Designing an antibody Fv against a Pseudomonas NTF2 fold immunity protein

A lysine stands at the centre of this site, projecting from a helix with leucines on one side and glutamates on the other. It belongs to the target, an NTF2 fold immunity protein domain-containing protein from Pseudomonas. All structures and binding outcomes described here were computed, and none was measured.

Target sequence, possibly a single domain of the protein: MTDKEVSLRALKNVNEFMAEMNSWEAEFFKVRKESLAGGGDDPAIKASFGGRLEKILNKFALKDKSNFGRLIDLGCVNPPTYDPQSDVIEVISVSGDEVVFQIQQTVGVEVTSRIVMVCKAGEWKIKKKESLGYDDKWKRSPL

Starting Fv: VH: QITLKESGPTLVKPTQTLTLTCTFSGFSLATDDVDVSWIRQPPGKALEWLALIYSSGATTNNPSLKSRLTVTKDTSKNQVVLTMTNMDPVDTATYYCARVDFVRGLDYWGQGTLVTVSS VL: DIQMTQSPSSLSTSVGDRVTITCRASQGIAFALAWYQQKPGKAPKLLIYEADKLQSGVASRFSGSGSGTDFTFTISSLQPEDVATYFCQQYLSTPYTFGQGTKLEIK

Modelled complex:
């Protein structure tokens, strides 16, 4: 499998992850905003959206304390953390079993991040995400 | 052997909602990982990508059309469905469905269906 | 959005001539670039993927090159059946975008 084919197979999975996370977060933000307007934070809503997030993370990411960190303190933002339509993706490095993507948000906070993809048992999964801090240092980030 | 076929109305009035169906032969949406895009082409003009639906059901729509587009799948009928609201004469085009191969691009296309939007 | 600028918009040349069509991306797309042939009344047909890979069943006179932002599609010796419109397309990220097309005709 060539470096080109490797990077495109990894790209498919990161794009699909971003699309699922975008849909999950946008819906969570809408439902949570409506709930708070009604006077409270509904535990059933958090449980439901937490379960959906866990399914996404299990599908696309290696199990890791940082990768799964959003399950501990469920938050959502608007605009969403991932936007496959406005985020700019670049391939930074490619090897036979590892691809690194750089993702530049162009809307909202405009965070620069890197996602490391690895191939495990024929499936491309997210190994880790790092975000560029104000001090120009890469810091481990939850997904 | 995979084939795709678009079906739906050929004439739609302005403001109506268009519903187009892409039917697969040779593969099963219930058991195969199939990703599908909708593309349109106004007569004599360039191709415009409309939407992508992943095998997981996640979707990404062309931002120029935003909330006008909904793409769903019906695994029991082996179909992917495009819904486009508030049709206008400028939406007159041939509409295609195509399989997405993320290594090779759009490797299988339906024949297309012309949708005319006029009073 | 990644915008694809294709040139020329039309081209008229003779059987046997070398044909060159260019495509420029507004930002880097690495090699995630495909070329399609579309004959009148027909769906597009994939010719080239990964910028320079020939799709199965496609004649060897078709080729592609480039990476990053600048890409070239070539027909080494034009044949009568090559009369068509040709499109480039990036598939690095959504929204997927197409060049405006090049209409190729024989003099």
């Amino acid at each position: 499998m060539t470096d080109k084919e490797v990077s495109l197979r990894a790209l498919k999975n990161v794009n699909e992850f971003m699309a699922e996370m975008n849909s999950w977060e946008a819906e969570f933000f809408k439902v949570r905003k409506e709930s708070l307007a009604g006077g409270g934070d509904d535990p059933a809503i958090k449980a439901s959206f937490g379960g959906r997030l866990e399914k996404i993370l299990n599908k696309f990411a290696l199990k890791d304390k940082s990768n799964f960190g959003r399950l501990i303190d469920l938050g959502c933002v608007n605009p969403p953390t991932y936007d496959p339509q406005s985020d700019v993706i670049e391939v930074i490095s490619v090897s036979g079993d590892e691809v690194v993507f750089q993702i530049q948000q162009t809307v909202g906070v405009e965070v620069t991040s890197r996602i490391v993809m690895v191939c495990k048992a024929g499936e491309w999964k997210i190994k880790k995400k790092e975000s560029l801090g104000y001090d120009d240092k890469w810091k481990r980030s939850p997904l | 052997q995979i084939t795709l076929k678009e079906s739906g109305p050929t004439l739609v009035k302005p403001t109506q909602t268009l519903t187009l169906t892409c039917t697969f032969s040779g593969f099963s949406l219930a058991t195969d990982d199939v990703d599908v895009s909708w593309i349109r082409q106004p007569p004599g003009k360039a191709l415009e990508w409309l939407a992508l639906i992943y095998s997981s059901g996640a979707t990404t729509n062309n931002p120029s059309l935003k909330s006008r587009l909904t793409v769903t799948k019906d695994t029991s009928k082996n179909q992917v469905v495009l819904t486009m609201t508030n049709m206008d004469p400028v939406d007159t085009a041939t509409y295609y469905c195509a399989r997405v191969d993320f290594v090779r691009g759009l490797d299988y296309w339906g024949q297309g269906t012309l949708v005319t939007v006029s009073s | 959005d990644i915008q694809m600028t294709q040139s020329p918009s039309s081209l008229s040349t003779s059987v046997g001539d070398r044909v060159t069509i260019t495509c420029r991306a507004s930002q880097g797309i690495a090699f995630a670039l495909a070329w399609y042939q579309q004959k009148p009344g027909k769906a597009p047909k994939l010719l080239i993927y990964e910028a320079d890979k020939l799709q199965s069943g496609v004649a060897s006179r078709f080729s592609g090159s480039g990476s990053g932002t600048d890409f070239t599609f070539t027909i080494s010796s034009l044949q009568p059946e090559d009369v068509a419109t040709y499109f480039c397309q990036q598939y690095l990220s959504t929204p997927y975008t197409f060049g405006q097309g090049t209409k190729l005709e024989i003099k």

Residues are numbered sequentially along each chain, not by an antibody scheme. At the start, the central lysine, target Lys12, formed a salt bridge with heavy-chain Asp35. CDR-H2 lay over target Asn15, Glu16, Ala19 and Glu20, while the light chain covered Lys4 and Leu8 near the beginning of the same helix. Both chains reached the target loop carrying Pro84 and Gln85. Each round altered the best design so far, called the parent.

1. Heavy-chain Tyr54→Trp enlarged a CDR-H2 ring that rested against target Asn15, Glu16 and Ala19. Predicted affinity fell sharply, and the starting design remained the parent. The variant could not be placed reliably on the target, so there were no new contacts to interpret. The indole may have been too bulky for this spot on the helix.

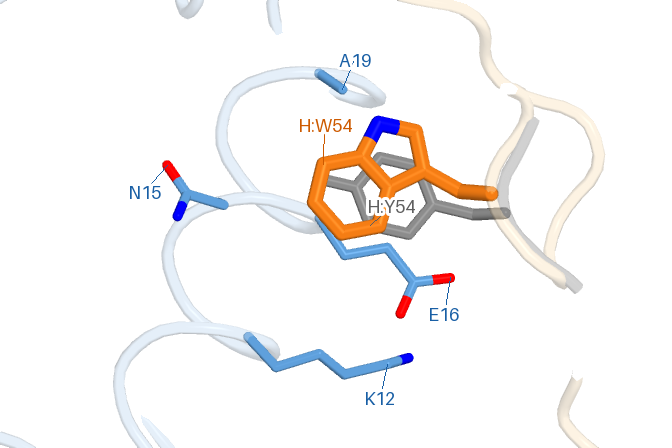
Heavy-chain Tyr54→Trp, with the old side chain in gray, the new one in orange, and target Lys12, Asn15, Glu16 and Ala19 in blue. Only one of the repeated predictions is pictured each time, with dashes for its possible hydrogen bonds; the text follows the consensus of the predictions, so the two can differ.

2. Heavy-chain Tyr54→Phe removed only the hydroxyl from the same ring over target Asn15, Glu16 and Ala19. The variant came out far behind in the prediction and was dropped. Again no dependable binding geometry emerged. The hydroxyl had made no evident hydrogen bond to the target, but it may have suited this parent's polar residues, such as heavy-chain Asp35 and Thr60.

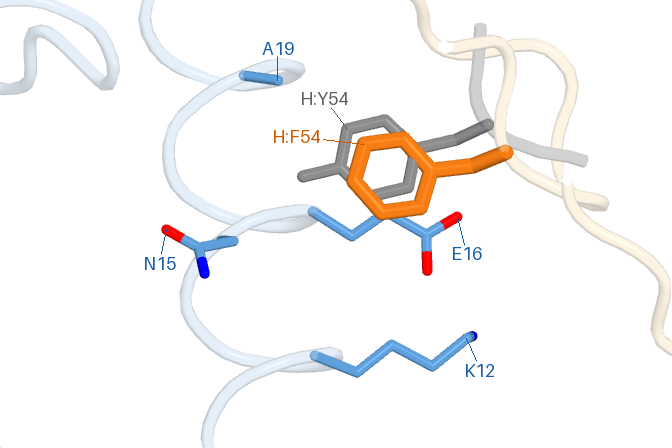
Heavy-chain Tyr54→Phe beside target Lys12, Asn15, Glu16 and Ala19.

3. Light-chain Ser93→Asn lengthened a CDR-L3 residue that had no consistent contact with the target. Computed binding went up by a large margin, and this design became the parent. Asn93 hydrogen-bonded to the backbone of target Ile89, in a strand, while light-chain Leu92 gave up its contacts with target Leu11 and Asn15. The amide probably reached an exposed backbone group that serine was too short to engage.

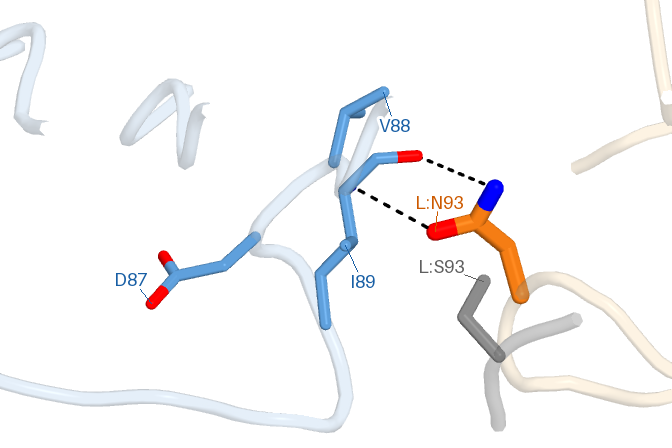
Light-chain Ser93→Asn beside target Asp87, Val88 and Ile89.

4. Heavy-chain Tyr54→Leu put a branched aliphatic group in place of the ring, which in this parent touched target Glu16 and Ala19. The variant was predicted to bind much more weakly, so tyrosine stayed. Its placement on the target was uncertain. A flat ring may cover this part of the helix better than leucine can.

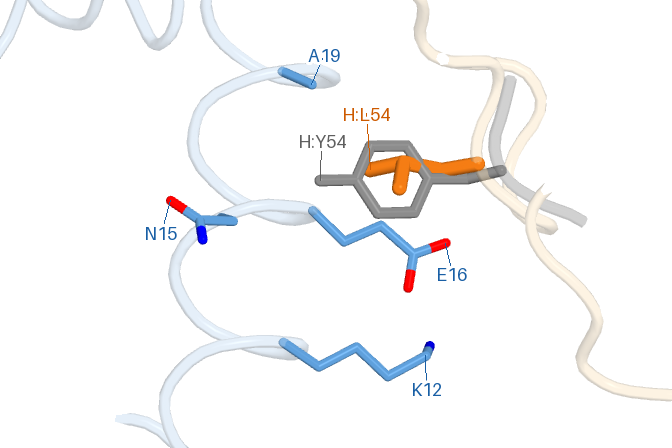
Heavy-chain Tyr54→Leu, laid onto the parent's pose, with target Lys12, Asn15, Glu16 and Ala19.

5. Light-chain Phe31→Lys introduced a positive charge in CDR-L1, where the phenyl ring lay against target Lys4 and Leu8. Predicted affinity fell steeply, and the change was discarded. Lys31 still touched Lys4 but no longer Leu8. Heavy-chain Val103 also left Leu8, and light-chain Asp52 lost its salt bridge to Lys4. Contacts appeared from light-chain Glu50 to the target Glu5 backbone and from light-chain Leu92 to target Leu11, but they apparently could not offset lost hydrophobic cover and a like charge beside Lys4.

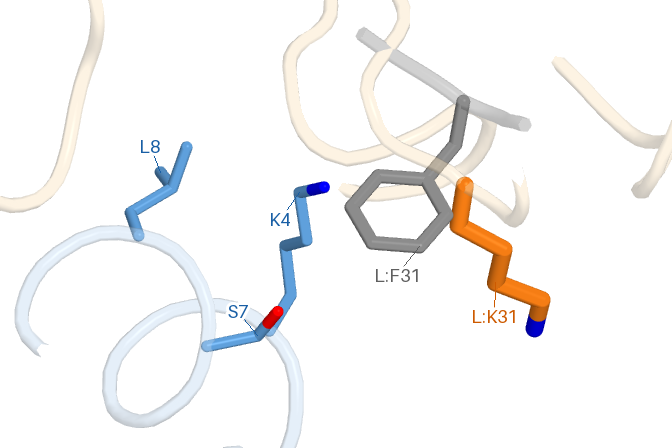
Light-chain Phe31→Lys with target Lys4, Ser7 and Leu8.

6. Light-chain Asn93→Ile exchanged the amide bonded to the target Ile89 backbone for a hydrocarbon of similar size. Computed binding went down a long way, and Asn93 was retained. The modelled complex was too uncertain to inspect. Isoleucine's side chain cannot hydrogen-bond, so this result and round 3 together suggested that the position needed both reach and polarity.

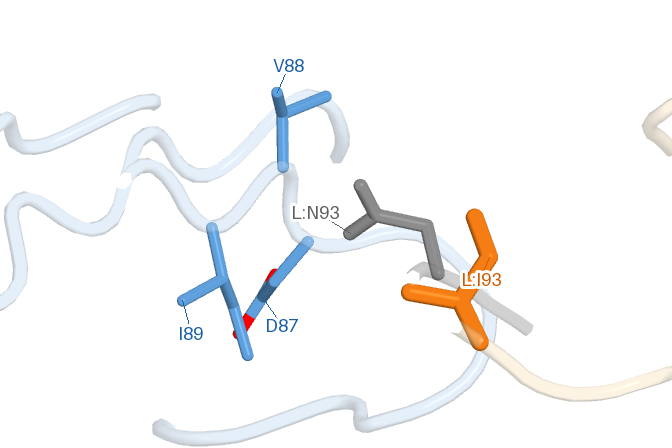
Light-chain Asn93→Ile with target Asp87, Val88 and Ile89.

7. Heavy-chain Thr60→Ile made a CDR-H2 residue touching target Pro84 larger and nonpolar. The prediction came out about level, and the parent stood. Ile60 contacted target Ala19 and Gln85 as well as Pro84, and light-chain Phe31 and Asn93 picked up target Ser7 and Val88, respectively. However, the salt bridge from heavy-chain Asp35 to target Lys12 disappeared, so gains and losses may have cancelled.

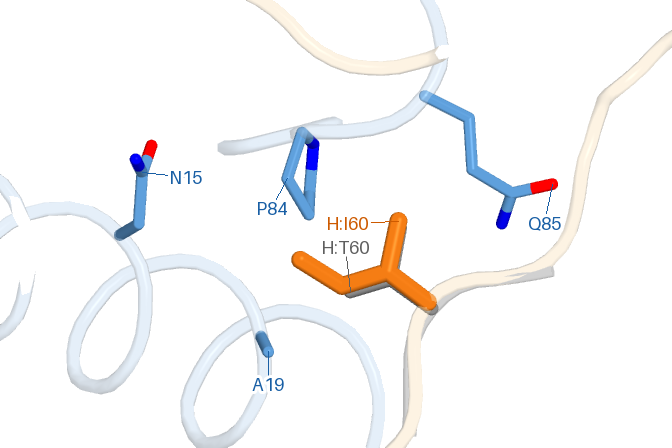
Heavy-chain Thr60→Ile among target Asn15, Ala19, Pro84 and Gln85.

8. Heavy-chain Asp35→Ile removed the CDR-H1 carboxylate paired with target Lys12. The variant was predicted to bind more tightly and became the parent. Ile35 lay against the lysine, while heavy-chain Asp33 took over the salt bridge. In CDR-H3, Phe102 gained target Leu11 and Asn15, although Val103 lost target Leu8. Lysine has a hydrocarbon stem as well as a charged tip, and this arrangement probably gave each a suitable partner.

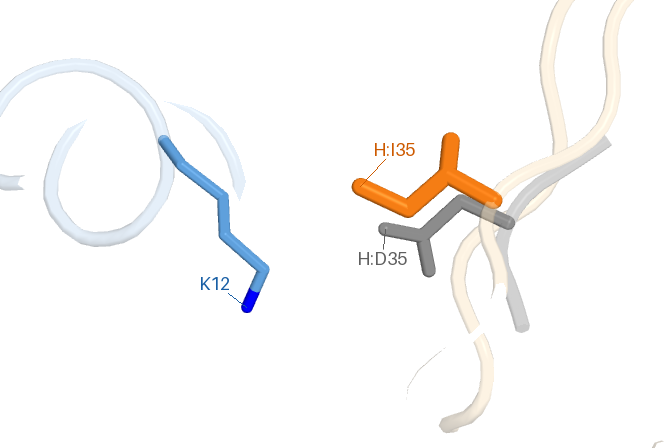
Heavy-chain Asp35→Ile next to target Lys12.

9. Heavy-chain Tyr54→Phe and heavy-chain Thr60→Ile were made together. The tyrosine had touched target Asn15, Glu16 and Ala19, and the threonine Pro84 and Gln85. Predicted affinity rose, and both changes were carried forward. Phe54 kept the ring's contacts, Ile60 added target Ala19, and heavy-chain framework residue Pro63 met target Gln85. Singly, in earlier parents, these changes had come out far behind and about level, respectively. With heavy-chain Ile35 now present, they may have completed a nonpolar patch, though this round alone could credit neither.

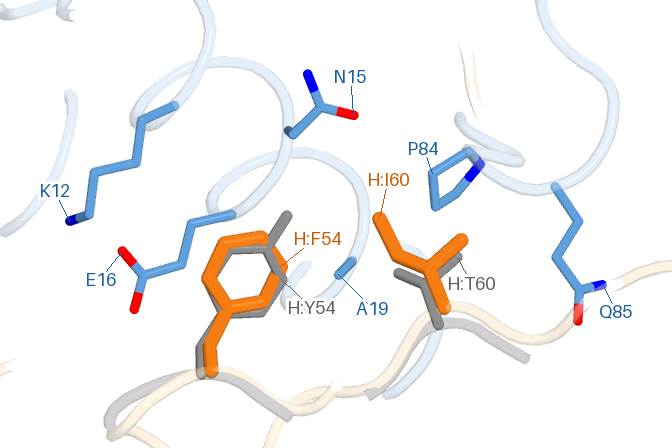
Heavy-chain Tyr54→Phe and Thr60→Ile with target Lys12, Asn15, Glu16, Ala19, Pro84 and Gln85.

10. Heavy-chain Ser56→Phe replaced a CDR-H2 hydroxyl that hydrogen-bonded to target Glu16 and Glu20. This design came out behind in the prediction and was set aside. The ring leaned on target Ala19 and Glu20, but the hydrogen bonds were gone, and heavy-chain Asp33 sat close to the like-charged target Glu16. Packing shifted elsewhere too, with gains for the light chain and losses for the heavy chain. The glutamates seemed better served by a small donor than by added hydrophobic surface.

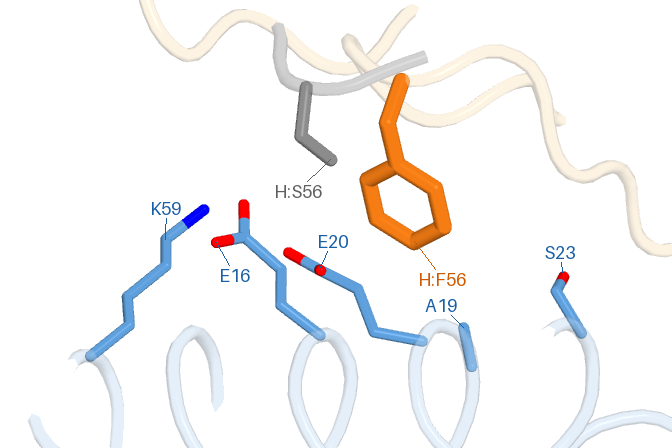
Heavy-chain Ser56→Phe with target Glu16, Ala19, Glu20, Ser23 and Lys59.

11. Heavy-chain Ile60→Tyr placed an aromatic ring where isoleucine spanned target Ala19, Pro84 and Gln85. Computed binding went down, so Ile60 stayed. Tyr60 kept Ala19 and Pro84, lost Gln85, and hydrogen-bonded to both the side chain and backbone of target Asn15. These contacts did not readily explain the decline. Accommodating a large, polar-tipped ring may have cost more than the new bonds returned.

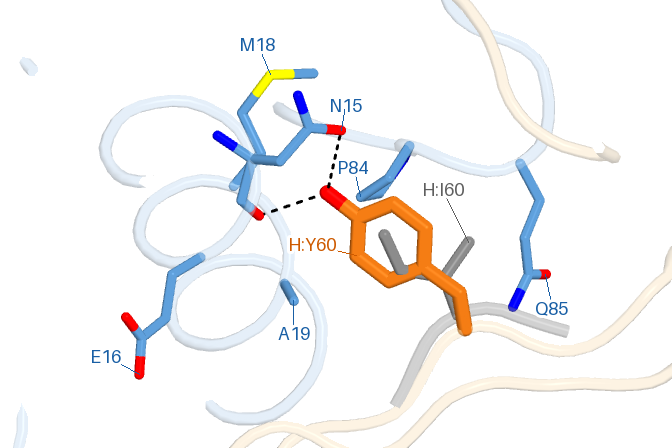
Heavy-chain Ile60→Tyr with target Asn15, Glu16, Met18, Ala19, Pro84 and Gln85.

12. Heavy-chain Asn61→Tyr enlarged a CDR-H2 residue that only grazed target Gln85. Predicted affinity was essentially unchanged, and the parent was kept. Tyrosine made the same glancing contact, suggesting that this side chain lay largely outside the interface.

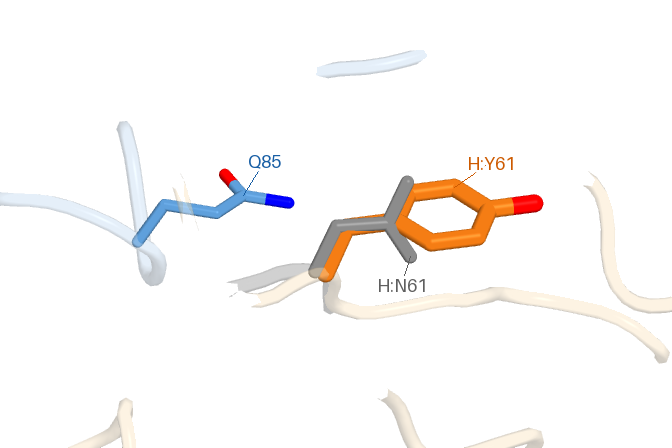
Heavy-chain Asn61→Tyr near target Gln85.

13. Heavy-chain Phe54→Tyr restored the hydroxyl to the ring covering target Asn15, Glu16 and Ala19. The variant was predicted to bind far more weakly, and Phe54 was retained. Tyr54 touched only Glu16, heavy-chain Phe102 lost Asn15, and heavy-chain Asp33 came near the negative charge of Glu16. This isolated phenylalanine's contribution and reversed the preference seen in round 2. A hydroxyl that suited heavy-chain Asp35 and Thr60 plausibly fitted poorly once both were isoleucines.

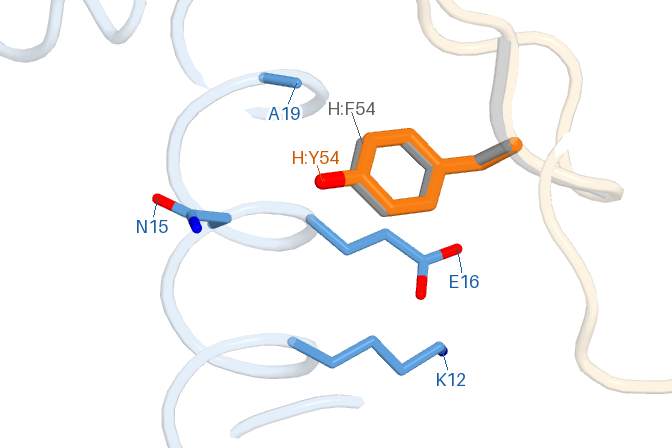
Heavy-chain Phe54→Tyr beside target Lys12, Asn15, Glu16 and Ala19.

14. Heavy-chain Phe54→Tyr was combined with light-chain Asn93→Ser. The phenylalanine had covered target Asn15, Glu16 and Ala19, while the asparagine lay against target Val88 and Ile89 and bonded to the latter's backbone. The pair came out far behind in the prediction, and neither was adopted. Tyr54 lost Asn15, and Ser93 made no lasting contact. Heavy-chain Phe102 also left target Leu11 and Asn15, and light-chain Tyr91 left target Leu8. The result agreed with rounds 3 and 13, although each change's share could not be separated.

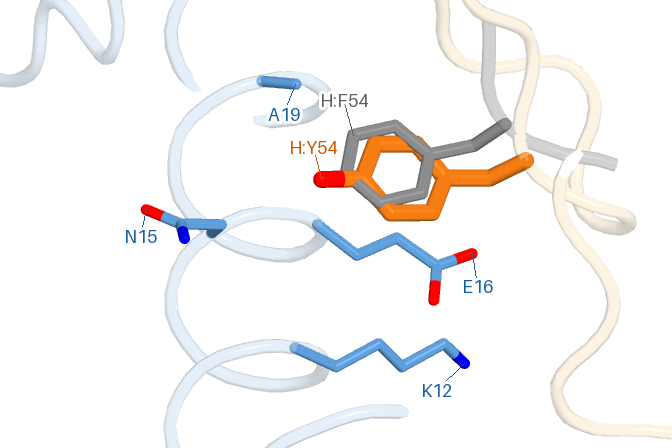
Heavy-chain Phe54→Tyr in the double variant, with target Lys12, Asn15, Glu16 and Ala19.

The best design overall came from round 9, carrying heavy-chain Asp35→Ile, Tyr54→Phe and Thr60→Ile with light-chain Ser93→Asn. It was predicted to bind far more tightly than the starting Fv, and its interface was modelled with confidence.

Final Fv: VH: QITLKESGPTLVKPTQTLTLTCTFSGFSLATDDVIVSWIRQPPGKALEWLALIFSSGATINNPSLKSRLTVTKDTSKNQVVLTMTNMDPVDTATYYCARVDFVRGLDYWGQGTLVTVSS VL: DIQMTQSPSSLSTSVGDRVTITCRASQGIAFALAWYQQKPGKAPKLLIYEADKLQSGVASRFSGSGSGTDFTFTISSLQPEDVATYFCQQYLNTPYTFGQGTKLEIK

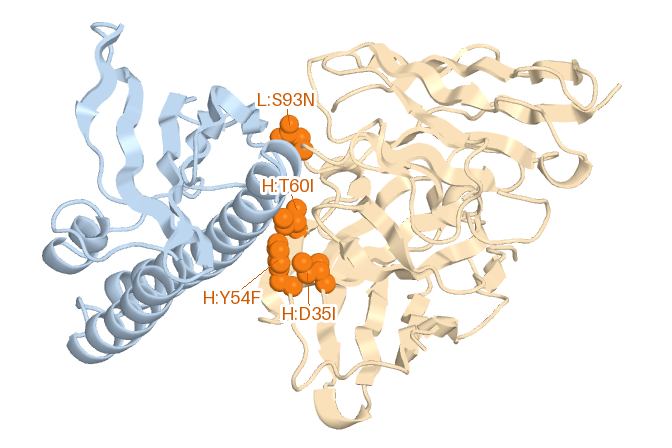
The whole final complex, with the target in pale blue, the Fv in pale orange, and side chains that differ from the start as orange spheres.

The predictions favored a binder that met the target helix with close-fitting nonpolar side chains and a few well-placed polar groups. Target Lys12 was best served by heavy-chain Ile35 for packing and Asp33 for its charge, with Phe102 alongside. Heavy-chain position 54 called for a single aromatic ring matched to its surroundings: tyrosine when positions 35 and 60 were polar, phenylalanine when both were isoleucine. The preferred polar anchors were a small donor at heavy-chain 56 for target Glu16 and Glu20, and an amide at light-chain 93 for the target Ile89 backbone. Near the start of the helix, the favored arrangement kept light-chain Phe31 over target Leu8 and light-chain Asp52 paired with target Lys4.

The predictions argued against tryptophan or leucine at heavy-chain 54, aromatic rings at heavy-chain 56 or 60, lysine at light-chain 31, and a short or nonpolar residue at light-chain 93. They also favored choosing heavy-chain 35, 54 and 60 as a set, since a residue disfavored in one parent could be preferred in another.